A nanobody against ThiS, one candidate at a time

The starting design was a 117-residue nanobody (VHH) directed at the bacterial thiamine biosynthesis protein ThiS, and the model could not place it on that target with any confidence. All structures and outcomes here were computed, so they are plausible predictions that no experiment has checked.

The target sequence: MTPETSIDIQLNGKRQSFGAGHTVTTLLEALELHPGMVVVELNREILNRENYDAIKVVQDDMIELVHFVGGG

The starting nanobody: EVQLVESGGGLVQPGRSLTLSCAASGFTFSSYVMGWYRQAPGKQRELVAAIYDSYTAYADSVKGRFTISRDNAKNSIYLQMNSLRPEDTALYYCAAFTLTGPGRRYWGQGTQVTVSS

Co-folded model of the target and the binder:
Amino acid sequence: MTPETSIDIQLNGKRQSFGAGHTVTTLLEALELHPGMVVVELNREILNRENYDAIKVVQDDMIELVHFVGGG
Amino acid sequence: EVQLVESGGGLVQPGRSLTLSCAASGFTFSSYVMGWYRQAPGKQRELVAAIYDSYTAYADSVKGRFTISRDNAKNSIYLQMNSLRPEDTALYYCAAFTLTGPGRRYWGQGTQVTVSS
């Protein structure tokens, strides 16, 4: 068994620790956010949702998240 | 030709309100996320609010104080800014972007909001 490592990222301007190995999708799931209902900016780039499963979150990443809420 | 034209910025005292407007032209309005970014001196540009269809999203720092809205008939979005604080001082940009497929991000010229006593 490989020891679990953690990474520190800047999330919405604040440093937070997460387990290593997250994709953008799994990070959003850990935060209890629906991928179809967020705007994700990674290192100053707005990400296409099609890429969330493939993009890995690594040490010192800068992530800005905003969550869409229902209309109306 | 894509154009985003902001208006409504100004100098206001803390605790007061402003409404920003952005008129959009040159693209299919309904297929884009529309939003407001801001950039304070010496800081990176940050997303403040976004609207897609009837869904809205806000940065934590403005949630409860700012409201984004959309008028599809006028191809416009608005940002109602209440309970303004000095830390809201920034150049505010209207933006249009997609979250799916190949797309472009478009920016307005920006409108200055200064909150000072």

Residues are numbered sequentially along each chain, without an antibody numbering scheme. Each candidate was made by mutating the current lead, the best nanobody up to that point.

The first candidate carried Y52E, in CDR2, and scored far above the starting design. The nanobody now took up a defined position, with Glu52 forming a salt bridge to the target's Arg49 and resting against its Phe68. Glutamate offers a negative charge that tyrosine lacks, and pairing it with the arginine probably helped to anchor the loop. This candidate became the current lead.

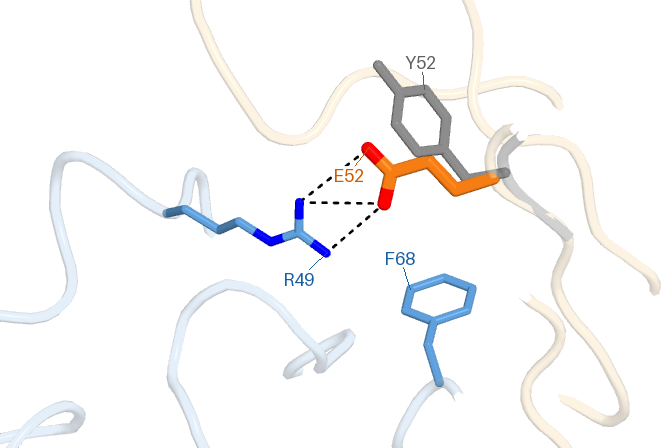
Y52E is shown with the old side chain in gray, the new one in orange, and target residues Arg49 and Phe68 in blue. Here and below, any dashes link polar atoms that lie close in one sampled model; the description keeps to bonds found in a majority of the models.

Two CDR3 mutations, L99Q and G103Y, together proved far inferior by the score. Leu99 had lain against the target's Val39 and Arg49 and shared a backbone hydrogen bond with that arginine, while Gly103 had only grazed the target's Asn48. The mutant could not be placed reliably. A polar amide may have suited the valine poorly, or tyrosine may have crowded the loop, but the two effects could not be separated.

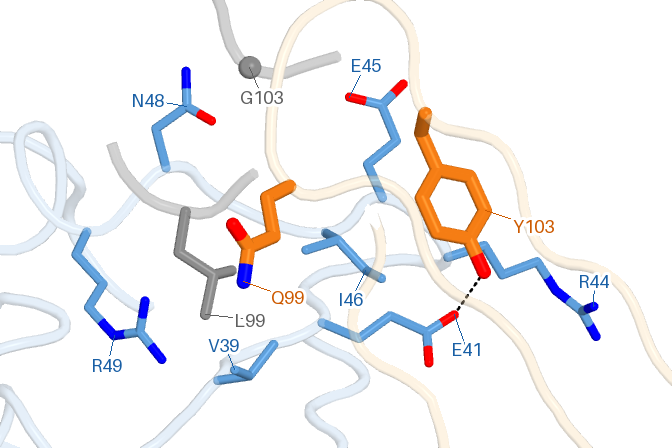
L99Q and G103Y are shown with target residues including Val39, Asn48 and Arg49.

F97K, also in CDR3, scored far below the current lead. Phe97 had covered Val39 and Ile46, a hydrophobic patch on the target, and with lysine the model found no dependable arrangement. The likely cost was trading a broad nonpolar ring for a charge that those side chains could not satisfy.

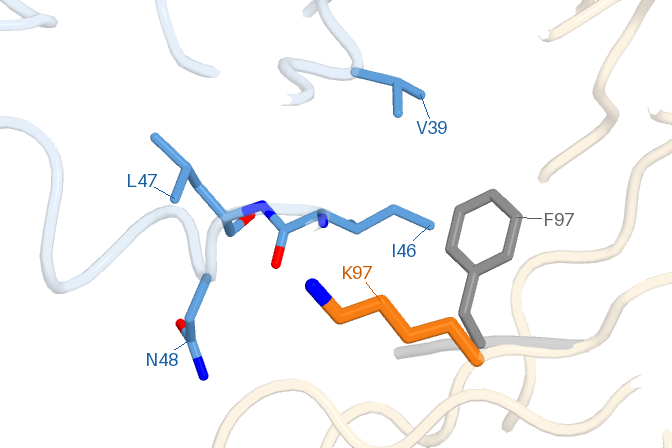
F97K is laid onto the earlier design's pose, beside target residues Val39, Ile46, Leu47 and Asn48.

The candidate combining I51W and A57Q in CDR2 was far inferior by the score. Ile51 had made only marginal contact with the target's Phe68, whereas Ala57 had fitted against the target strand at Val66, His67 and Phe68. With both side chains enlarged, the placement became uncertain. Crowding was a reasonable explanation, though either mutation could have caused it.

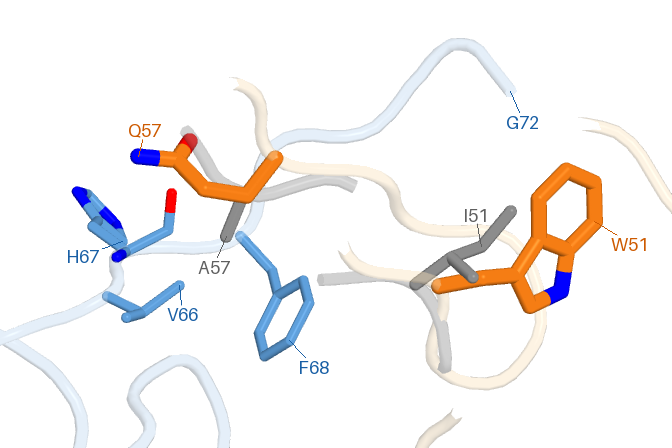
I51W and A57Q are shown with target residues Val66, His67, Phe68 and Gly72.

T100S, in CDR3, scored about level with the current lead and was not kept. Threonine and serine both just brushed the target's Asn48 and Glu50. The mutation preserved the hydroxyl and removed a methyl group that apparently contributed little in this setting.

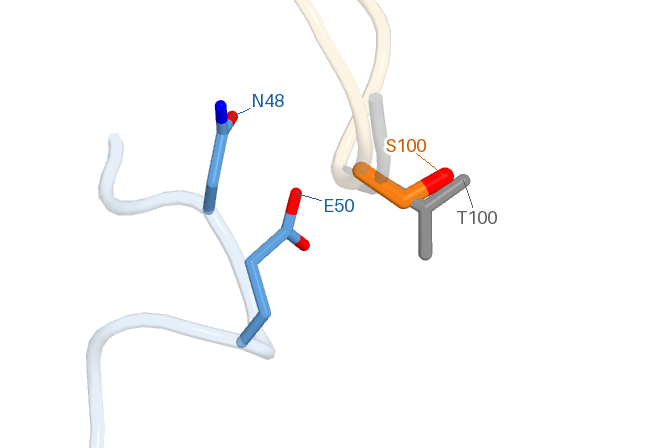
T100S is shown beside target residues Asn48 and Glu50.

With I51L in CDR2, the next candidate was superior by the score. Leucine, like isoleucine, scarcely reached the target's Phe68, so the local contacts did not explain the gain. Elsewhere, the binder's Arg105 acquired a hydrogen bond to the target's Asn48, while binder residues Tyr37 and Leu99 lost their packing against target residues Glu41 and Val39, respectively. The differently branched side chain may have subtly altered how the nanobody sat. Leu51 joined Glu52 in the current lead.

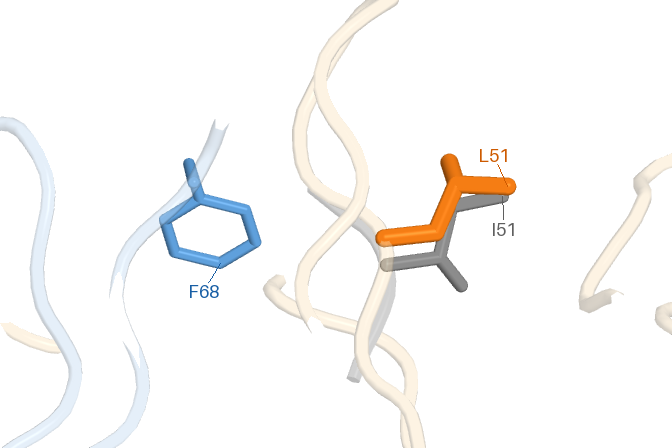
I51L is shown beside target residue Phe68.

The CDR2 mutation S54D left the score essentially unchanged. Ser54 had skimmed the target's C-terminal Gly70, Gly71 and Gly72, and aspartate kept only a faint contact with Gly71. These glycines offer no side chain to pair with a new charge, which may explain the indifference. Serine was retained.

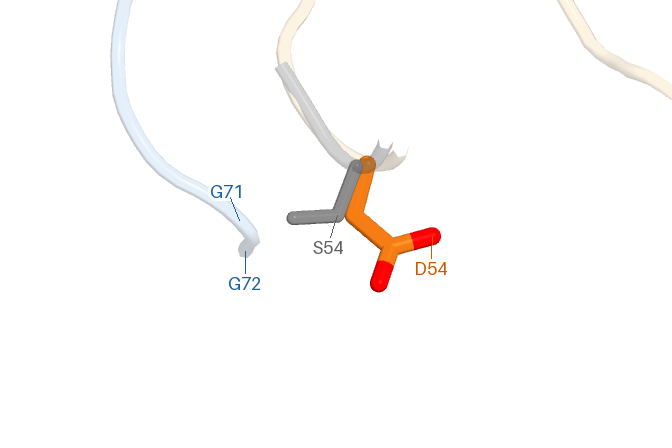
S54D is shown with target residues Gly71 and Gly72.

Y55K, at the neighboring position, scored on a par with the current lead and was set aside. Tyr55 had spread across the target's Met37, Phe68, Val69, Gly70 and Gly71. Lysine still lay against Met37, Phe68 and Gly70, presumably using the nonpolar stem of its side chain. The aromatic ring and its wider footprint therefore seemed dispensable.

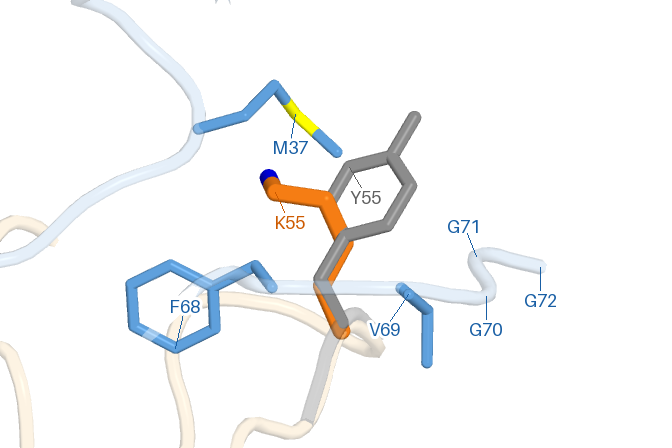
Y55K is shown with the target's Met37 and its segment from Phe68 to Gly72.

A57Y put the candidate far below the current lead. The close fit of Ala57 against the target's Val66, His67 and Phe68 gave way to a complex with no trustworthy orientation. Because this CDR2 mutation came alone, it showed that a change at position 57 was enough to upset the modelled interface. A space that suited a methyl group probably could not hold a ring, a reading also consistent with the earlier candidate containing Gln57.

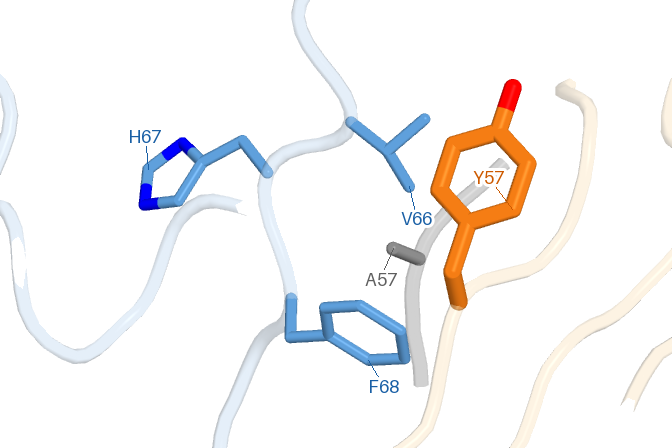
A57Y is shown against target residues Val66, His67 and Phe68.

A50G, which removed a single methyl group from CDR2, was far inferior by the score. Ala50 had pressed against the target's Phe68, which glycine hardly reached. The binder's Val33 gained contact with that ring, but binder residues Leu47, Tyr55 and Ala57 lost their packing with target residues Val39, Gly71 and Val66, respectively. The methyl appeared to fill a small space on which the wider fit depended.

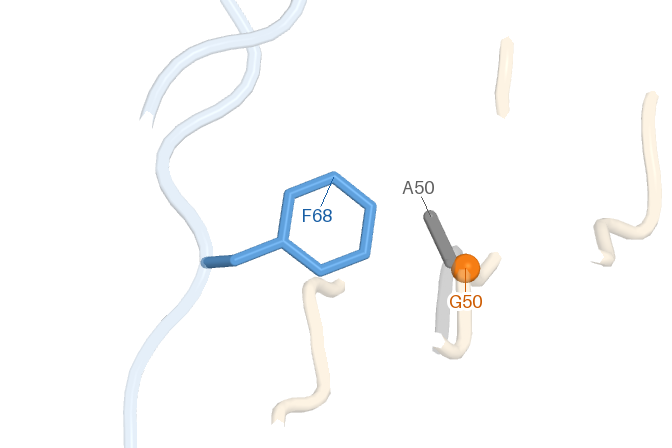
A50G is shown beside target residue Phe68.

A candidate pairing S54H in CDR2 with L99Y in CDR3 scored far below the current lead. Ser54 had lightly touched the target's glycine tail, and Leu99 had held the target's Arg49 through packing and a backbone hydrogen bond. No convincing placement remained. The earlier tolerance of aspartate at position 54 made the bulky Tyr99 the likelier cause, although histidine could not be excluded.

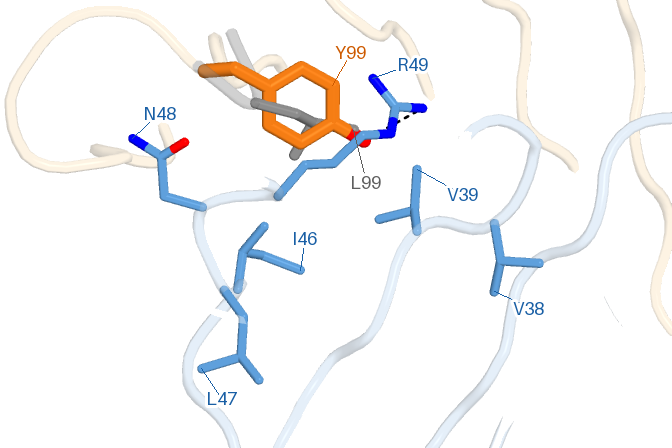
L99Y is shown with target residues including Val39, Ile46 and Arg49.

F97Y, in CDR3, was inferior by the score. Tyrosine kept the ring's contacts with the target's Val39 and Ile46, although the binder's framework residue Gln44 lost its packing against the target's Arg44. The added hydroxyl may have been awkward to accommodate by a nonpolar patch. Together with the larger penalty for lysine, this suggested that position 97 favored a wholly hydrophobic side chain.

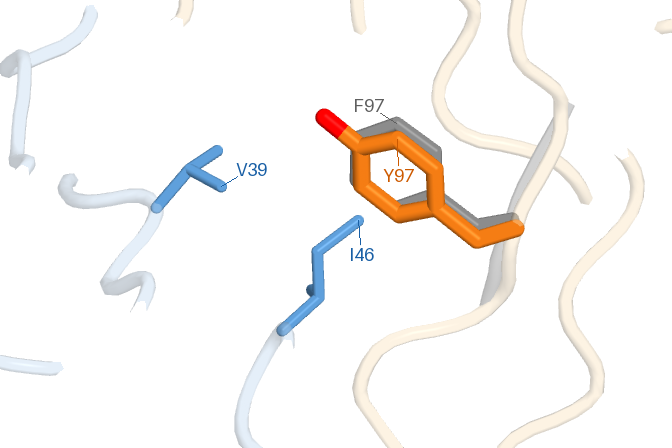
F97Y is shown with target residues Val39 and Ile46.

The adjacent CDR3 mutations T98R and L99W scored far below the current lead. Thr98 had been at the edge of contact with the target's Asn48, while Leu99 had lain along the target's Arg49, bonded backbone to backbone. With two large replacements, the model no longer settled on an arrangement. Bulk may have kept the backbones apart, but Leu99 had again changed alongside another residue, so its share of the loss was unknown.

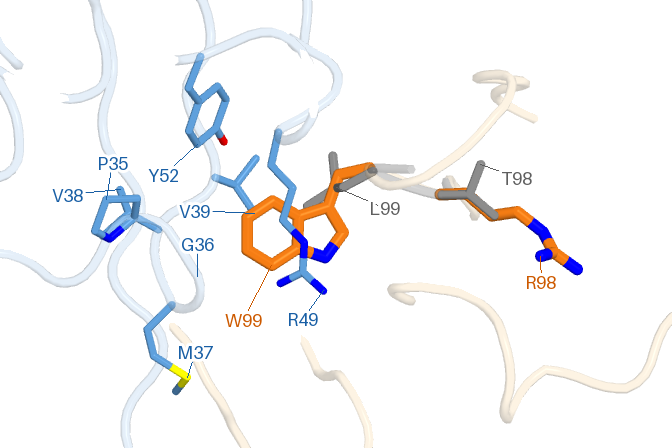
T98R and L99W are shown with the target's Pro35 to Val39 segment and its Arg49 and Tyr52.

G101Q, further along CDR3, proved far inferior by the score. The backbone of Gly101 had hydrogen-bonded to the target's Asn48 and Glu50, whereas glutamine made only glancing contact with these and with Asn51. The binder's Leu99 regained the target's Val39, but binder Ala57 lost its packing with target His67, and binder Arg105 its hydrogen bond to Asn48. Glycine's small size and backbone freedom probably let the loop approach closely enough to bond.

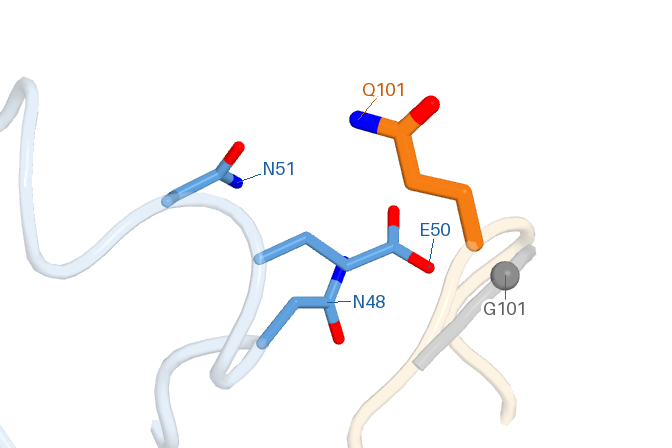
G101Q is shown with target residues Asn48, Glu50 and Asn51.

Y55N in CDR2 and G103S in CDR3 together scored above the current lead. Asn55 kept the tyrosine's packing with the target's Met37, Phe68 and Val69 but gave up that with Gly70 and Gly71. Ser103, like the glycine, only grazed the target's Asn48. Elsewhere, binder residues Tyr37, Leu99 and Thr100 gained packing against target residues Glu41, Val39 and Arg49, respectively. The interface seemed to have settled more closely, though neither mutation could be credited alone. Both were carried forward.

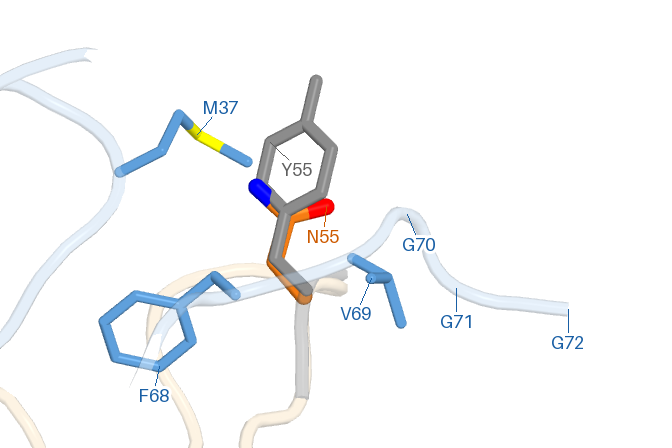
Y55N is shown with the target's Met37 and its residues Phe68 to Gly72.

The CDR2 mutation A59F scored below this new lead. Alanine had scarcely met the target's Val66, while phenylalanine lay against both Val66 and Asn12 of the target. However, the binder's Leu99 lost its packing with the target's Val39. The ring may have nudged the nanobody aside, adding local contact at the expense of the overall fit.

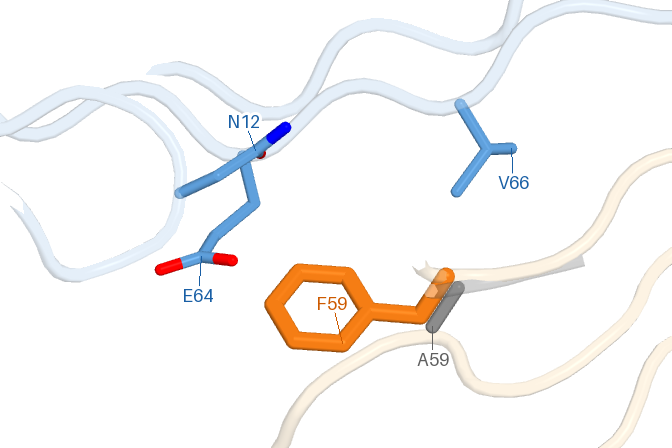
A59F is shown with target residues Asn12, Glu64 and Val66.

Combining T100V and G101K in CDR3 gave a candidate far inferior by the score. Thr100 had rested on the target's Arg49 and Glu50, whereas valine merely brushed Asn48 and Glu50. Lys101 lay against Glu50 without forming a salt bridge, and the glycine's backbone hydrogen bonds were gone. The binder's Ser103 gained a hydrogen bond to Asn48, but its Tyr37 lost both hydrogen bonding and packing with target Glu41, and its Gln44 lost packing with target Met62. The resemblance to G101Q pointed toward the loss of glycine, without ruling out a cost from valine.

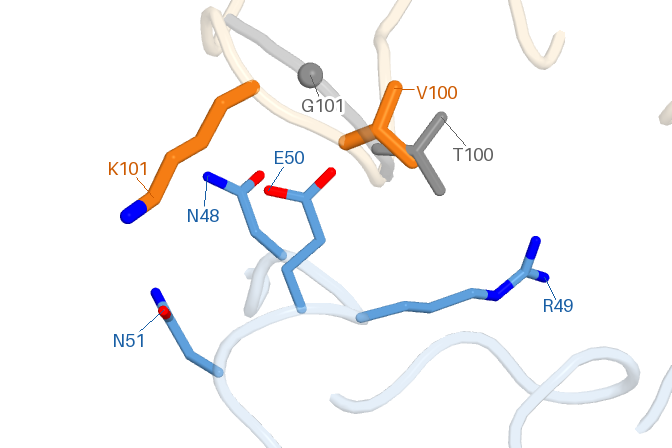
T100V and G101K are shown with target residues Asn48, Arg49, Glu50 and Asn51.

The best design in the series carried I51L, Y52E, Y55N and G103S. It scored far above the starting nanobody, and its interface was predicted with confidence.

Its sequence: EVQLVESGGGLVQPGRSLTLSCAASGFTFSSYVMGWYRQAPGKQRELVAALEDSNTAYADSVKGRFTISRDNAKNSIYLQMNSLRPEDTALYYCAAFTLTGPSRRYWGQGTQVTVSS

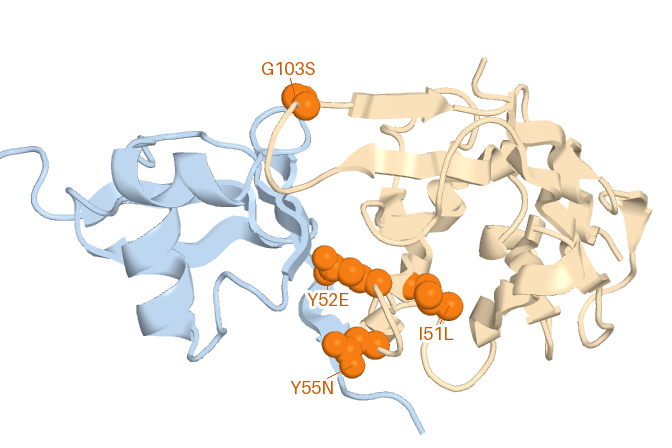
The whole final complex is shown with the target in pale blue, the binder in pale orange, and the side chains that differ from the start as orange spheres.

On this target, the predictions favored a CDR2 that fitted closely around the strand bearing Phe68. Binder position 52 was best served by an acidic side chain reaching the target's Arg49, and positions 50 and 57 by alanine. Binder Ser54 and Thr56 added backbone hydrogen bonds to target Gly71 and Val69, respectively, while positions 54 and 55 tolerated some side-chain variety. Leu51 and the pairing of Asn55 with Ser103 were preferred for less evident reasons.

In CDR3, the predictions favored hydrophobic Phe97 over the target's Val39 and Ile46, Leu99 alongside its Arg49, and Gly101 bonding through the backbone to its Asn48 and Glu50. Binder residues that were never varied completed the modelled interface: Arg105 hydrogen-bonded to target Ile46 and Asn48, Tyr37 and Arg45 met target Glu41 with a hydrogen bond and a salt bridge, and Leu47 and Trp107 bordered the hydrophobic patch. The changes to avoid, by these predictions, were removing the methyl at binder position 50, adding bulk at 57 or 59 and probably at 99, bringing polarity to 97, and replacing the glycine at 101 with a long side chain.